Designing a minibinder for a cyanobacterial serine/threonine protein kinase

A lone cysteine sits among the leucines and isoleucines of a helix in the target, a serine/threonine protein kinase from Cyanophyceae. The sequence shown may be just one domain of that protein.

Target sequence: MTIKLPGYKIKQKLYEGTRTLVYRGIRATESQTVVLKFMRNEYPTFNELLHFRNQYTITKNLNLPGVVKSLNLEIYRNGYALVMEDNGAISLDKYDSLDLTTCLKIGIQIADILHKLYQMID

The starting minibinder, 66 residues long: DIIFIYLDAGGYNEDYEDEAEEAVKGSDDDPALAYQLIEEVAKNGTPEERKILLSILAYMVDKVFS

Backbone model:
């Protein structure tokens, strides 16, 4: 399957999930490296569409360490592709083995992120 | 360095959602409980159990957008 998004040069695949595909790419007009999250389902449900819109809306103006900021929400087929900053993030499933120290670091960061998000949204 | 984690962890197990949500909700009232749970799994868990815990936490962040 070849993914195309007008205005972007698609590069390497970062993650293949059950509902999304994630690529590193370049925003053509600015030569800016970005992360692109595509809906895998060609005919997304209402909840899938809402999920992408919410991630865009919540994170576009968010300056929270550990949360990747959204730059744009593009039309992709019958749904969306979410354009995000490329800060060198990697997928959690790319960790082959989690030693104690790494598990603590990541776990504490995620818990802190979750706490702050609930405070902000609730 | 801050580890930026992109979420769609594909391997999460919904059976752990209630436990993870209770731990995080407890951290609103007592944040030490969430970190204590993470510390316990990091110290006593297998590498696979550690990955499962982190996947559940990552799923919970992603679910905020639902």
């Amino acid at each position: 399957m070849t993914i195309k998004l007008p205005g972007y040069k698609i590069k390497q695949k970062l993650y293949e999930g059950t509902r999304t595909l994630v690529y590193r790419g370049i925003r053509a007009t600015e030569s800016q490296t970005v992360v692109l999250k595509f809906m895998r389902n060609e005919y997304p449900t209402f909840n899938e569409l809402l999920h992408f819109r919410n991630q865009y809306t919540i994170t576009k103006n968010l300056n929270l360490p550990g949360v990747v900021k959204s730059l744009n929400l593009e039309i992709y087929r019958n749904g969306y592709a979410l354009v995000m900053e490329d800060n060198g993030a990697i997928s959690l499933d790319k960790y082959d083995s989690l030693d104690l120290t790494t598990c603590l670091k990541i776990g504490i960061q995620i818990a802190d992120i979750l706490h702050k998000l609930y405070q902000m949204i609730d | 360095d801050i580890i930026f984690i992109y979420l769609d962890a594909g391997g999460y197990n919904e059976d752990y959602e209630d436990e993870a949500e209770e731990a995080v909700k407890g951290s609103d009232d007592d944040p030490a409980l969430a970190y204590q749970l993470i510390e316990e799994v990091a110290k006593n868990g297998t590498p696979e159990e550690r990955k499962i815990l982190l996947s559940i936490l990552a799923y919970m962040v992603d679910k905020v957008f639902s």

All structures and binding outcomes here are computational predictions, and none comes from an assay. Each mutant is made from, and compared with, the best design so far, called the parent sequence. Substitutions always refer to the binder.

1. What does A58L, a larger side chain in the third helix, do? It is expected to reduce affinity. Alanine only grazes target L92 and I110, and leucine rests against both, but binder Y6 loses target V22 and binder K43 loses target L100. Better local packing may come at a cost elsewhere in this parent sequence.

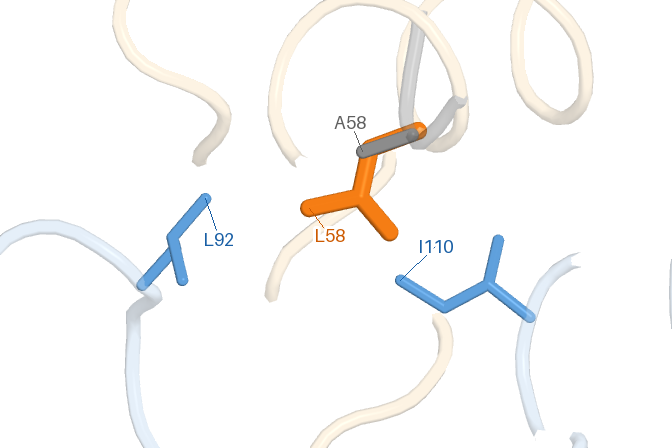
A58L beside target L92 and I110, with the old side chain gray, the new one orange and target residues blue. The close-ups each come from a single predicted structure, whose polar contacts are dashed; some don't hold up in repeat predictions, and the text doesn't count them.

2. How does I2A, in the opening loop, fare? Affinity is expected to fall. A faint contact with target Q109 gives way to one with A89, and binder D8 trades a hydrogen bond to target T20 for one to Q55. The contacts at position 2 explain little.

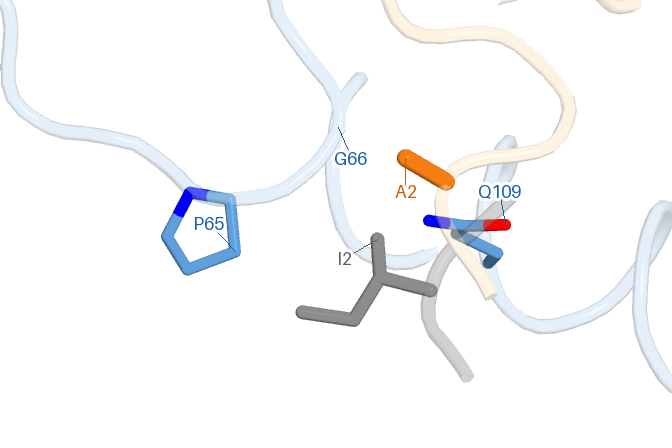
I2A with target P65, G66 and Q109.

3. What follows from F4P+D8I+E17K+A58L? The set is expected to reduce affinity. Proline settles on target A89 and leucine on L92 and I110, while position 17 stays out of contact. In the loop, isoleucine gives up the aspartate's hydrogen bonds to target Y15 and T20 and finds no replacement, a possible cost.

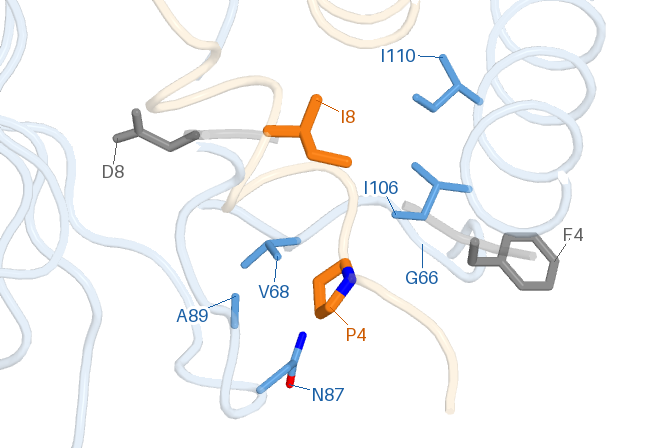
D8I and F4P, with the old binder laid onto the new pose, near target G66, N87 and A89.

4. And Y6M+A42L+R50M+K51R? This mutant is expected to reduce affinity sharply, and it cannot be placed reliably on the target. In the parent sequence, Y6 lies against target V22 and M84, A42 against C103 and L104, and R50 and K51 hydrogen bond to the target backbone. No single substitution can be blamed.

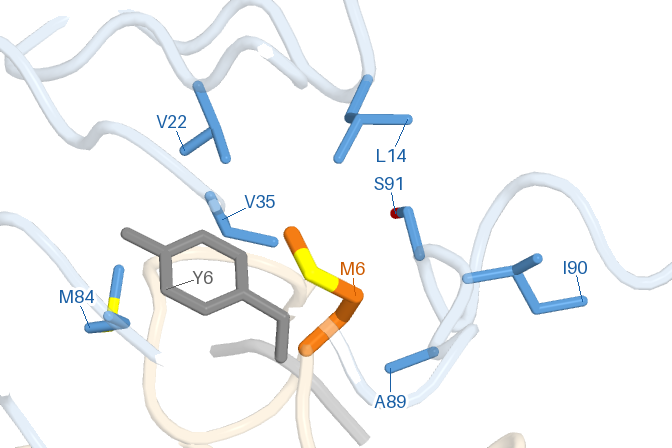
Y6M with target V22, V35 and M84.

5. Where does I5V+Y6K+D8I+F65M lead? It is expected to reduce affinity. In the loop, valine adds target I106, lysine leaves V22 and M84 for A89, and isoleucine exchanges Y15 and T20 for M84. At the end of the third helix, methionine reaches target V67 and L117 but loses the hydrogen bond to N54. The gains apparently fail to cover the losses.

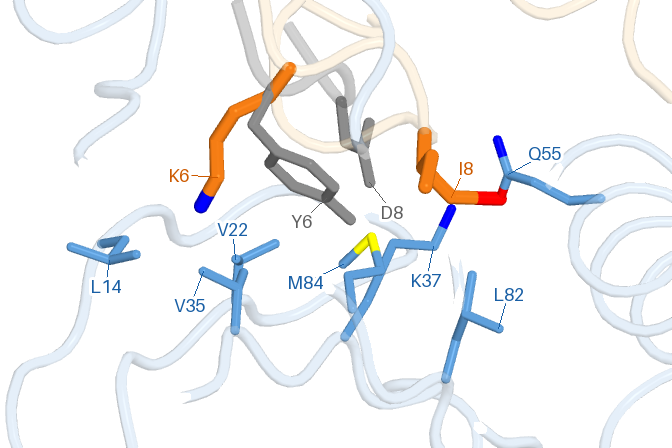
Y6K and D8I with target V22, K37 and M84.

6. Does adding a hydroxyl through F65Y matter? Yes, it is expected to reduce affinity. Tyrosine keeps target Q55, I58 and T59 and the backbone hydrogen bond to N54, but no longer packs against H51 or N54. The hydroxyl gains no partner, so it may simply hinder the fit.

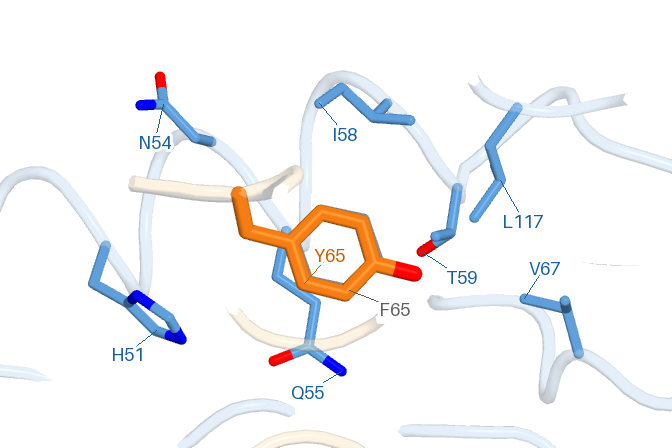
F65Y with target H51, N54, Q55, I58 and T59.

7. What comes of F4L+A9K+G10A+Y35I? A large reduction in affinity is expected, with no dependable model of the complex. The three loop positions make only glancing contacts in the parent sequence, whereas Y35, in the second helix, covers target I108 and A111. Losing that ring or the glycine's flexibility could contribute.

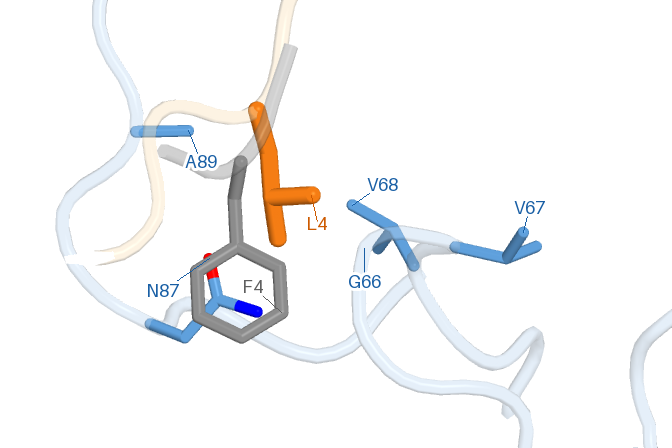
F4L with target G66, V67 and A89.

8. How about I3K+Y6D+E39Y+A58N? It is expected to reduce affinity greatly, and its binding mode is uncertain. Aspartate replaces a ring that lies on target V22 and M84, and asparagine lands near L92 and I110. Polar groups plausibly suit these oily surfaces poorly, though neither substitution is tested alone.

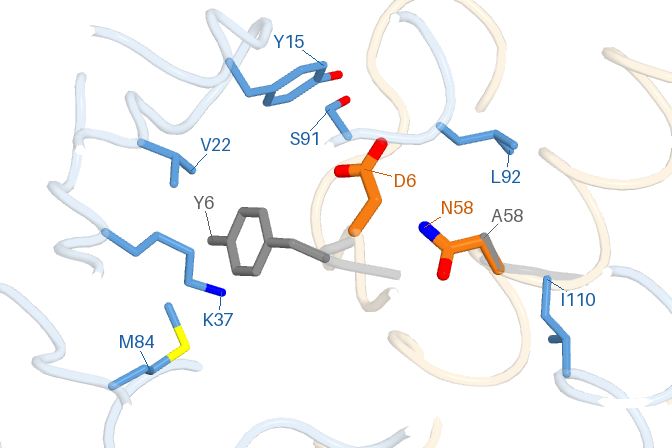
Y6D and A58N with target V22, M84, L92 and I110.

9. What does F4Y+D8I+A42S+F65L bring? It is expected to enhance affinity and becomes the parent sequence. Tyrosine sits firmly on target G66, N87 and A89. Isoleucine leaves target Y15 and T20 for Q55, T59 and M84, its backbone bonding to K37. Serine adds a hydrogen bond to the backbone of target L104, and leucine shifts toward nonpolar V67 and L117. D8I also appears in two losing mutants, so its value may depend on the accompanying substitutions.

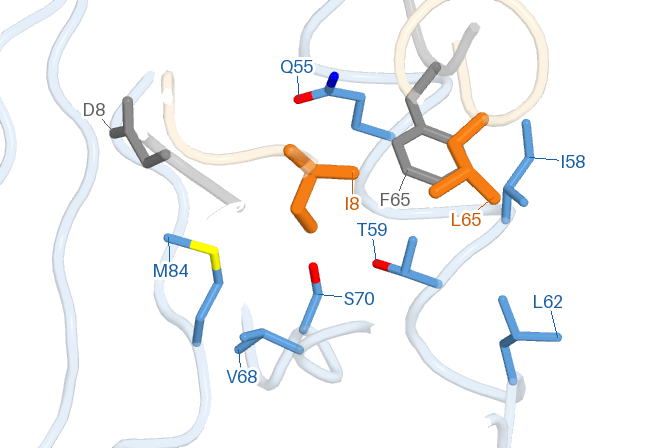
D8I and F65L, with the old binder laid onto the new pose, near target Q55, T59 and M84.

10. What happens with I2M+E14F+R50Q+L53A? Predicted affinity drops. Binder E14, in the loop, now hydrogen bonds to target Y15, T18, R19 and T20, whereas phenylalanine merely brushes Y15. Glutamine loses the arginine's bond to the backbone of target L98, and positions 2 and 53 lose marginal contacts. The missing hydrogen bonds are a likely cause.

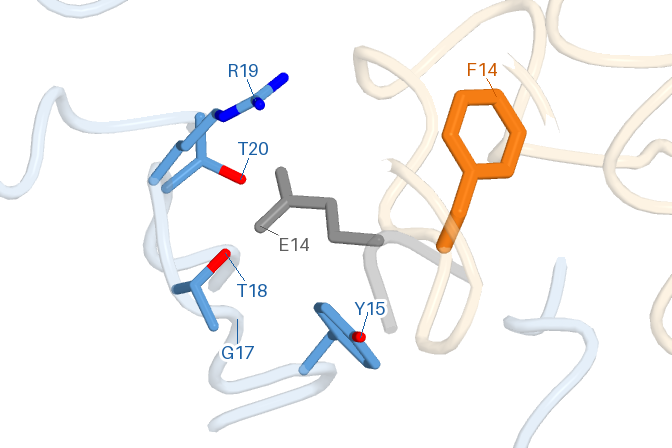
E14F with target Y15, T18, R19 and T20.

11. Does E17Y, in the first helix, shift the balance? It is expected to leave affinity about the same, so the parent sequence stays. A salt bridge to target R19 becomes ring packing on the same arginine, perhaps an even trade.

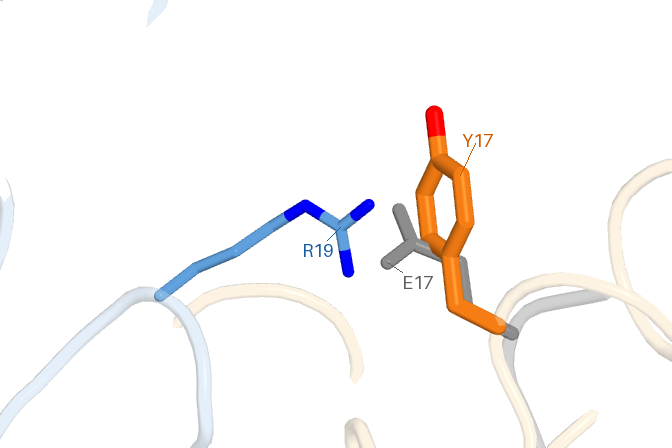
E17Y with target R19.

12. What is the effect of Y6V+D15S+S42Y+L57M? It is expected to reduce affinity steeply, and no reliable arrangement emerges. Valine cannot reproduce the tyrosine's hydrogen bond to target R24, and a ring at position 42 may crowd target C103 and L104. The other bulky replacement there, leucine, also belongs to a poorly faring group.

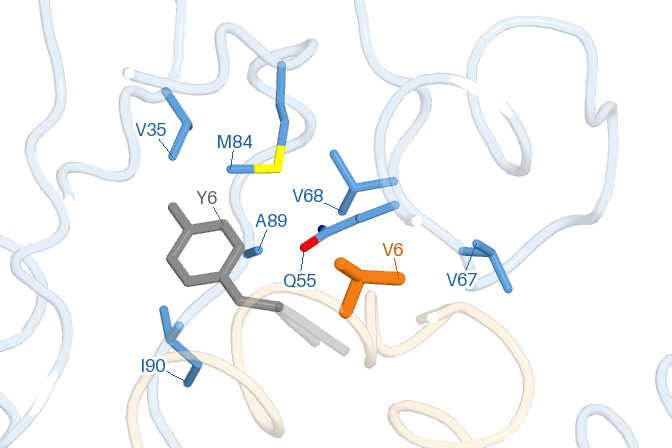
Y6V with target V35, A89 and I90.

13. How does E17Q+R50M+L54I+L57W compare? Affinity is expected to be far lower, and the pose is unresolved. In the parent sequence's third helix, L54 nestles among target L92, L98, C103 and I106, and L57 lies over G107 and I110. Reshaping both may spoil this fit, although the charges at positions 17 and 50 also disappear.

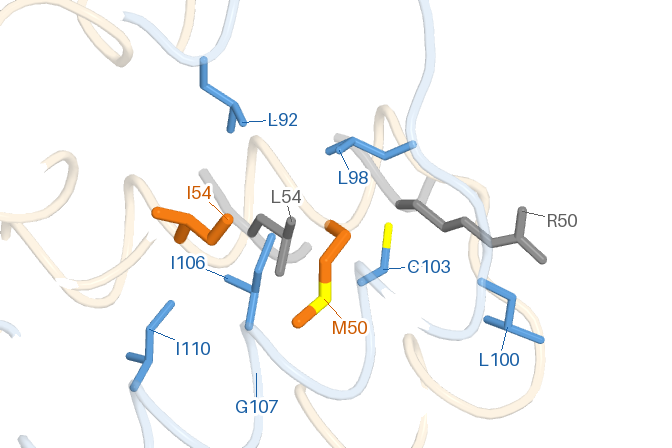
L54I and R50M with target L92, L98, C103 and I106.

14. And Y6H+L7I+R50E+A58L? The combination is expected to enhance affinity and is carried forward. Histidine gives up the tyrosine's contacts, isoleucine skims target G66, V67, I110 and I113, glutamate lies along L100 and C103, and leucine meets I110. In the second helix, binder D30 and P31 gain target Y118 and L114, which may offset the losses. A58L, unfavorable alone in the starting design, is at least tolerated here.

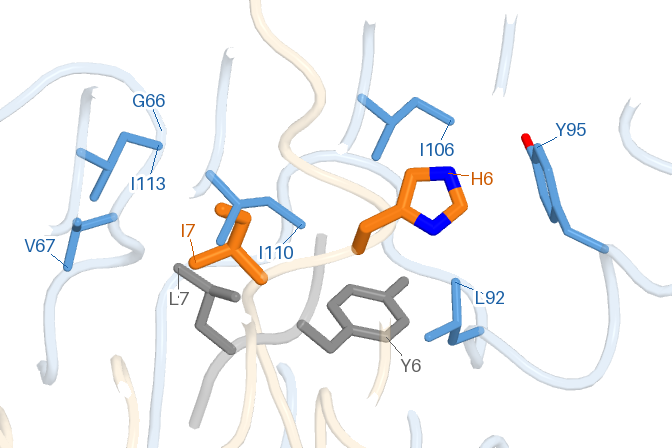
Y6H and L7I, with the old binder laid onto the new pose, near target G66, V67, I110 and I113.

15. What does E14T change? It is expected to reduce affinity. Threonine still touches target Y15 but loses the glutamate's hydrogen bonds along the loop around T18 and R19. A short, neutral side chain probably cannot replace the extended carboxylate.

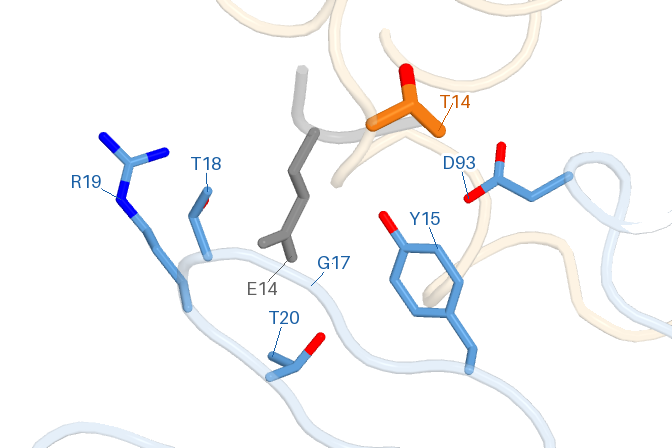
E14T with target Y15, T18, R19 and T20.

16. What does removing one carbon through I5V do? It is expected to enhance affinity, and it joins the parent sequence. Isoleucine has no lasting contact at this stage, while valine fits against target I106 and Q109 and bonds to Q109 through its backbone. The smaller residue may let this loop settle closer, although it also appears in the losing mutant 5.

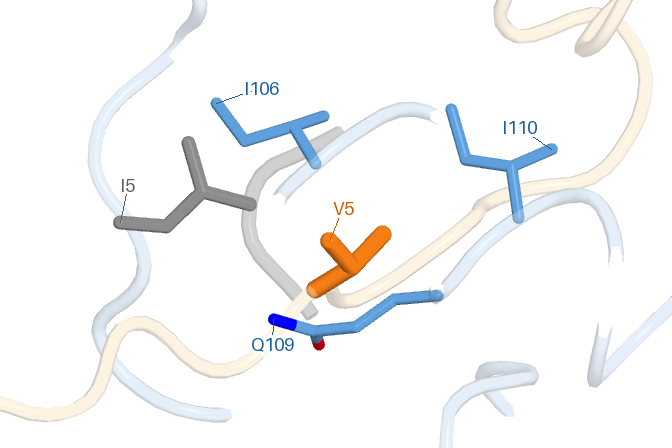
I5V, with the old binder laid onto the new pose, near target I106, Q109 and I110.

17. How does L57N fare? By itself it is expected to reduce affinity severely, leaving no trustworthy pose. Leucine covers target G107 and I110, where glycine leaves room for a neighboring side chain. An amide there would probably shed water without gaining hydrogen bonds. Methionine and tryptophan occur in losing groups, so shape may matter too.

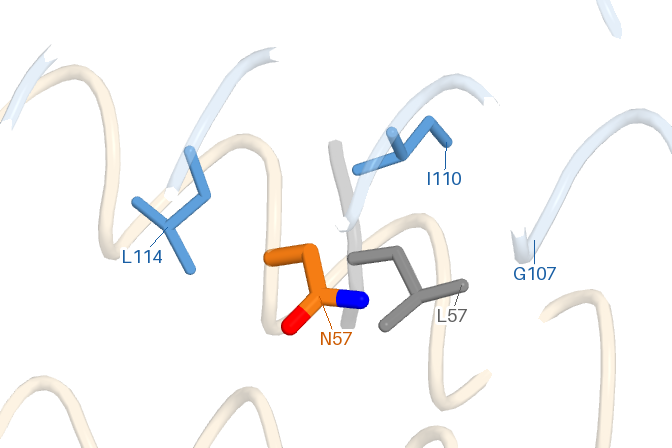
L57N with target G107, I110 and L114.

18. What about E14D, which keeps the charge? It is expected to reduce affinity sharply. Of the glutamate's network, aspartate retains only the bond to the backbone of target T18, and binder I3 and V5 lose their bonds to target Q109. Reach evidently counts, and charge alone seems insufficient.

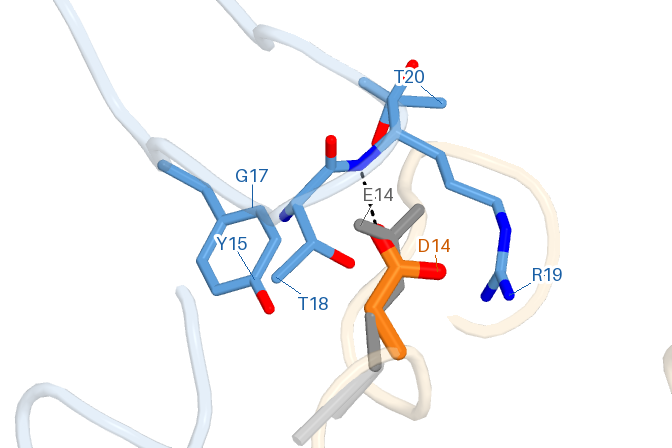
E14D with target Y15, G17, T18, R19 and T20.

The best design is mutant 16, which carries F4Y+I5V+Y6H+L7I+D8I+A42S+R50E+A58L+F65L. Its interface is modelled with confidence, and its predicted affinity is far above that of the starting design.

Final sequence: DIIYVHIIAGGYNEDYEDEAEEAVKGSDDDPALAYQLIEEVSKNGTPEEEKILLSILLYMVDKVLS

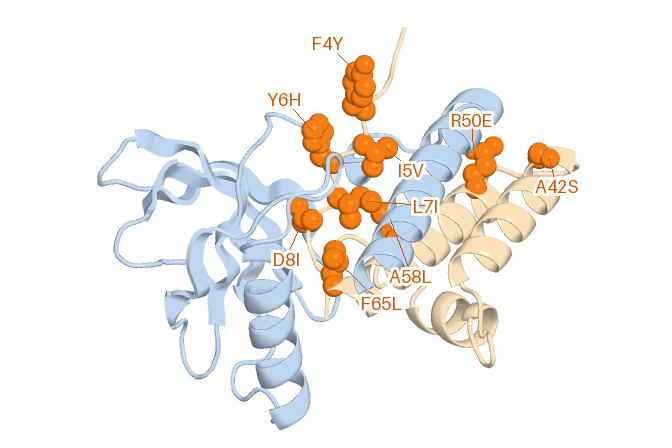
The final complex, with the target pale blue, the binder pale orange and side chains that differ from the start as orange spheres.

The predictions favor a nonpolar face along the target helix that bears C103. Binder I38, L54, L57, L58, M60 and V61 cover it through target L114, while binder V64 and L65 reach target L117. Leucine at 57 has the most direct support. They also favor glutamate at binder position 14, long enough to hydrogen bond across target T18 to T20, and compact valine at position 5 beside target I106 and Q109.

Tyrosine at binder position 4, isoleucine at 7 and 8, a small residue at 42 and leucine at 65 are supported only in combination, while position 17 accepts glutamate or tyrosine. The predictions argue against asparagine at 57, a shorter or aromatic residue at 14, tyrosine at 65, alanine at 2 and, less certainly, bulk at 42.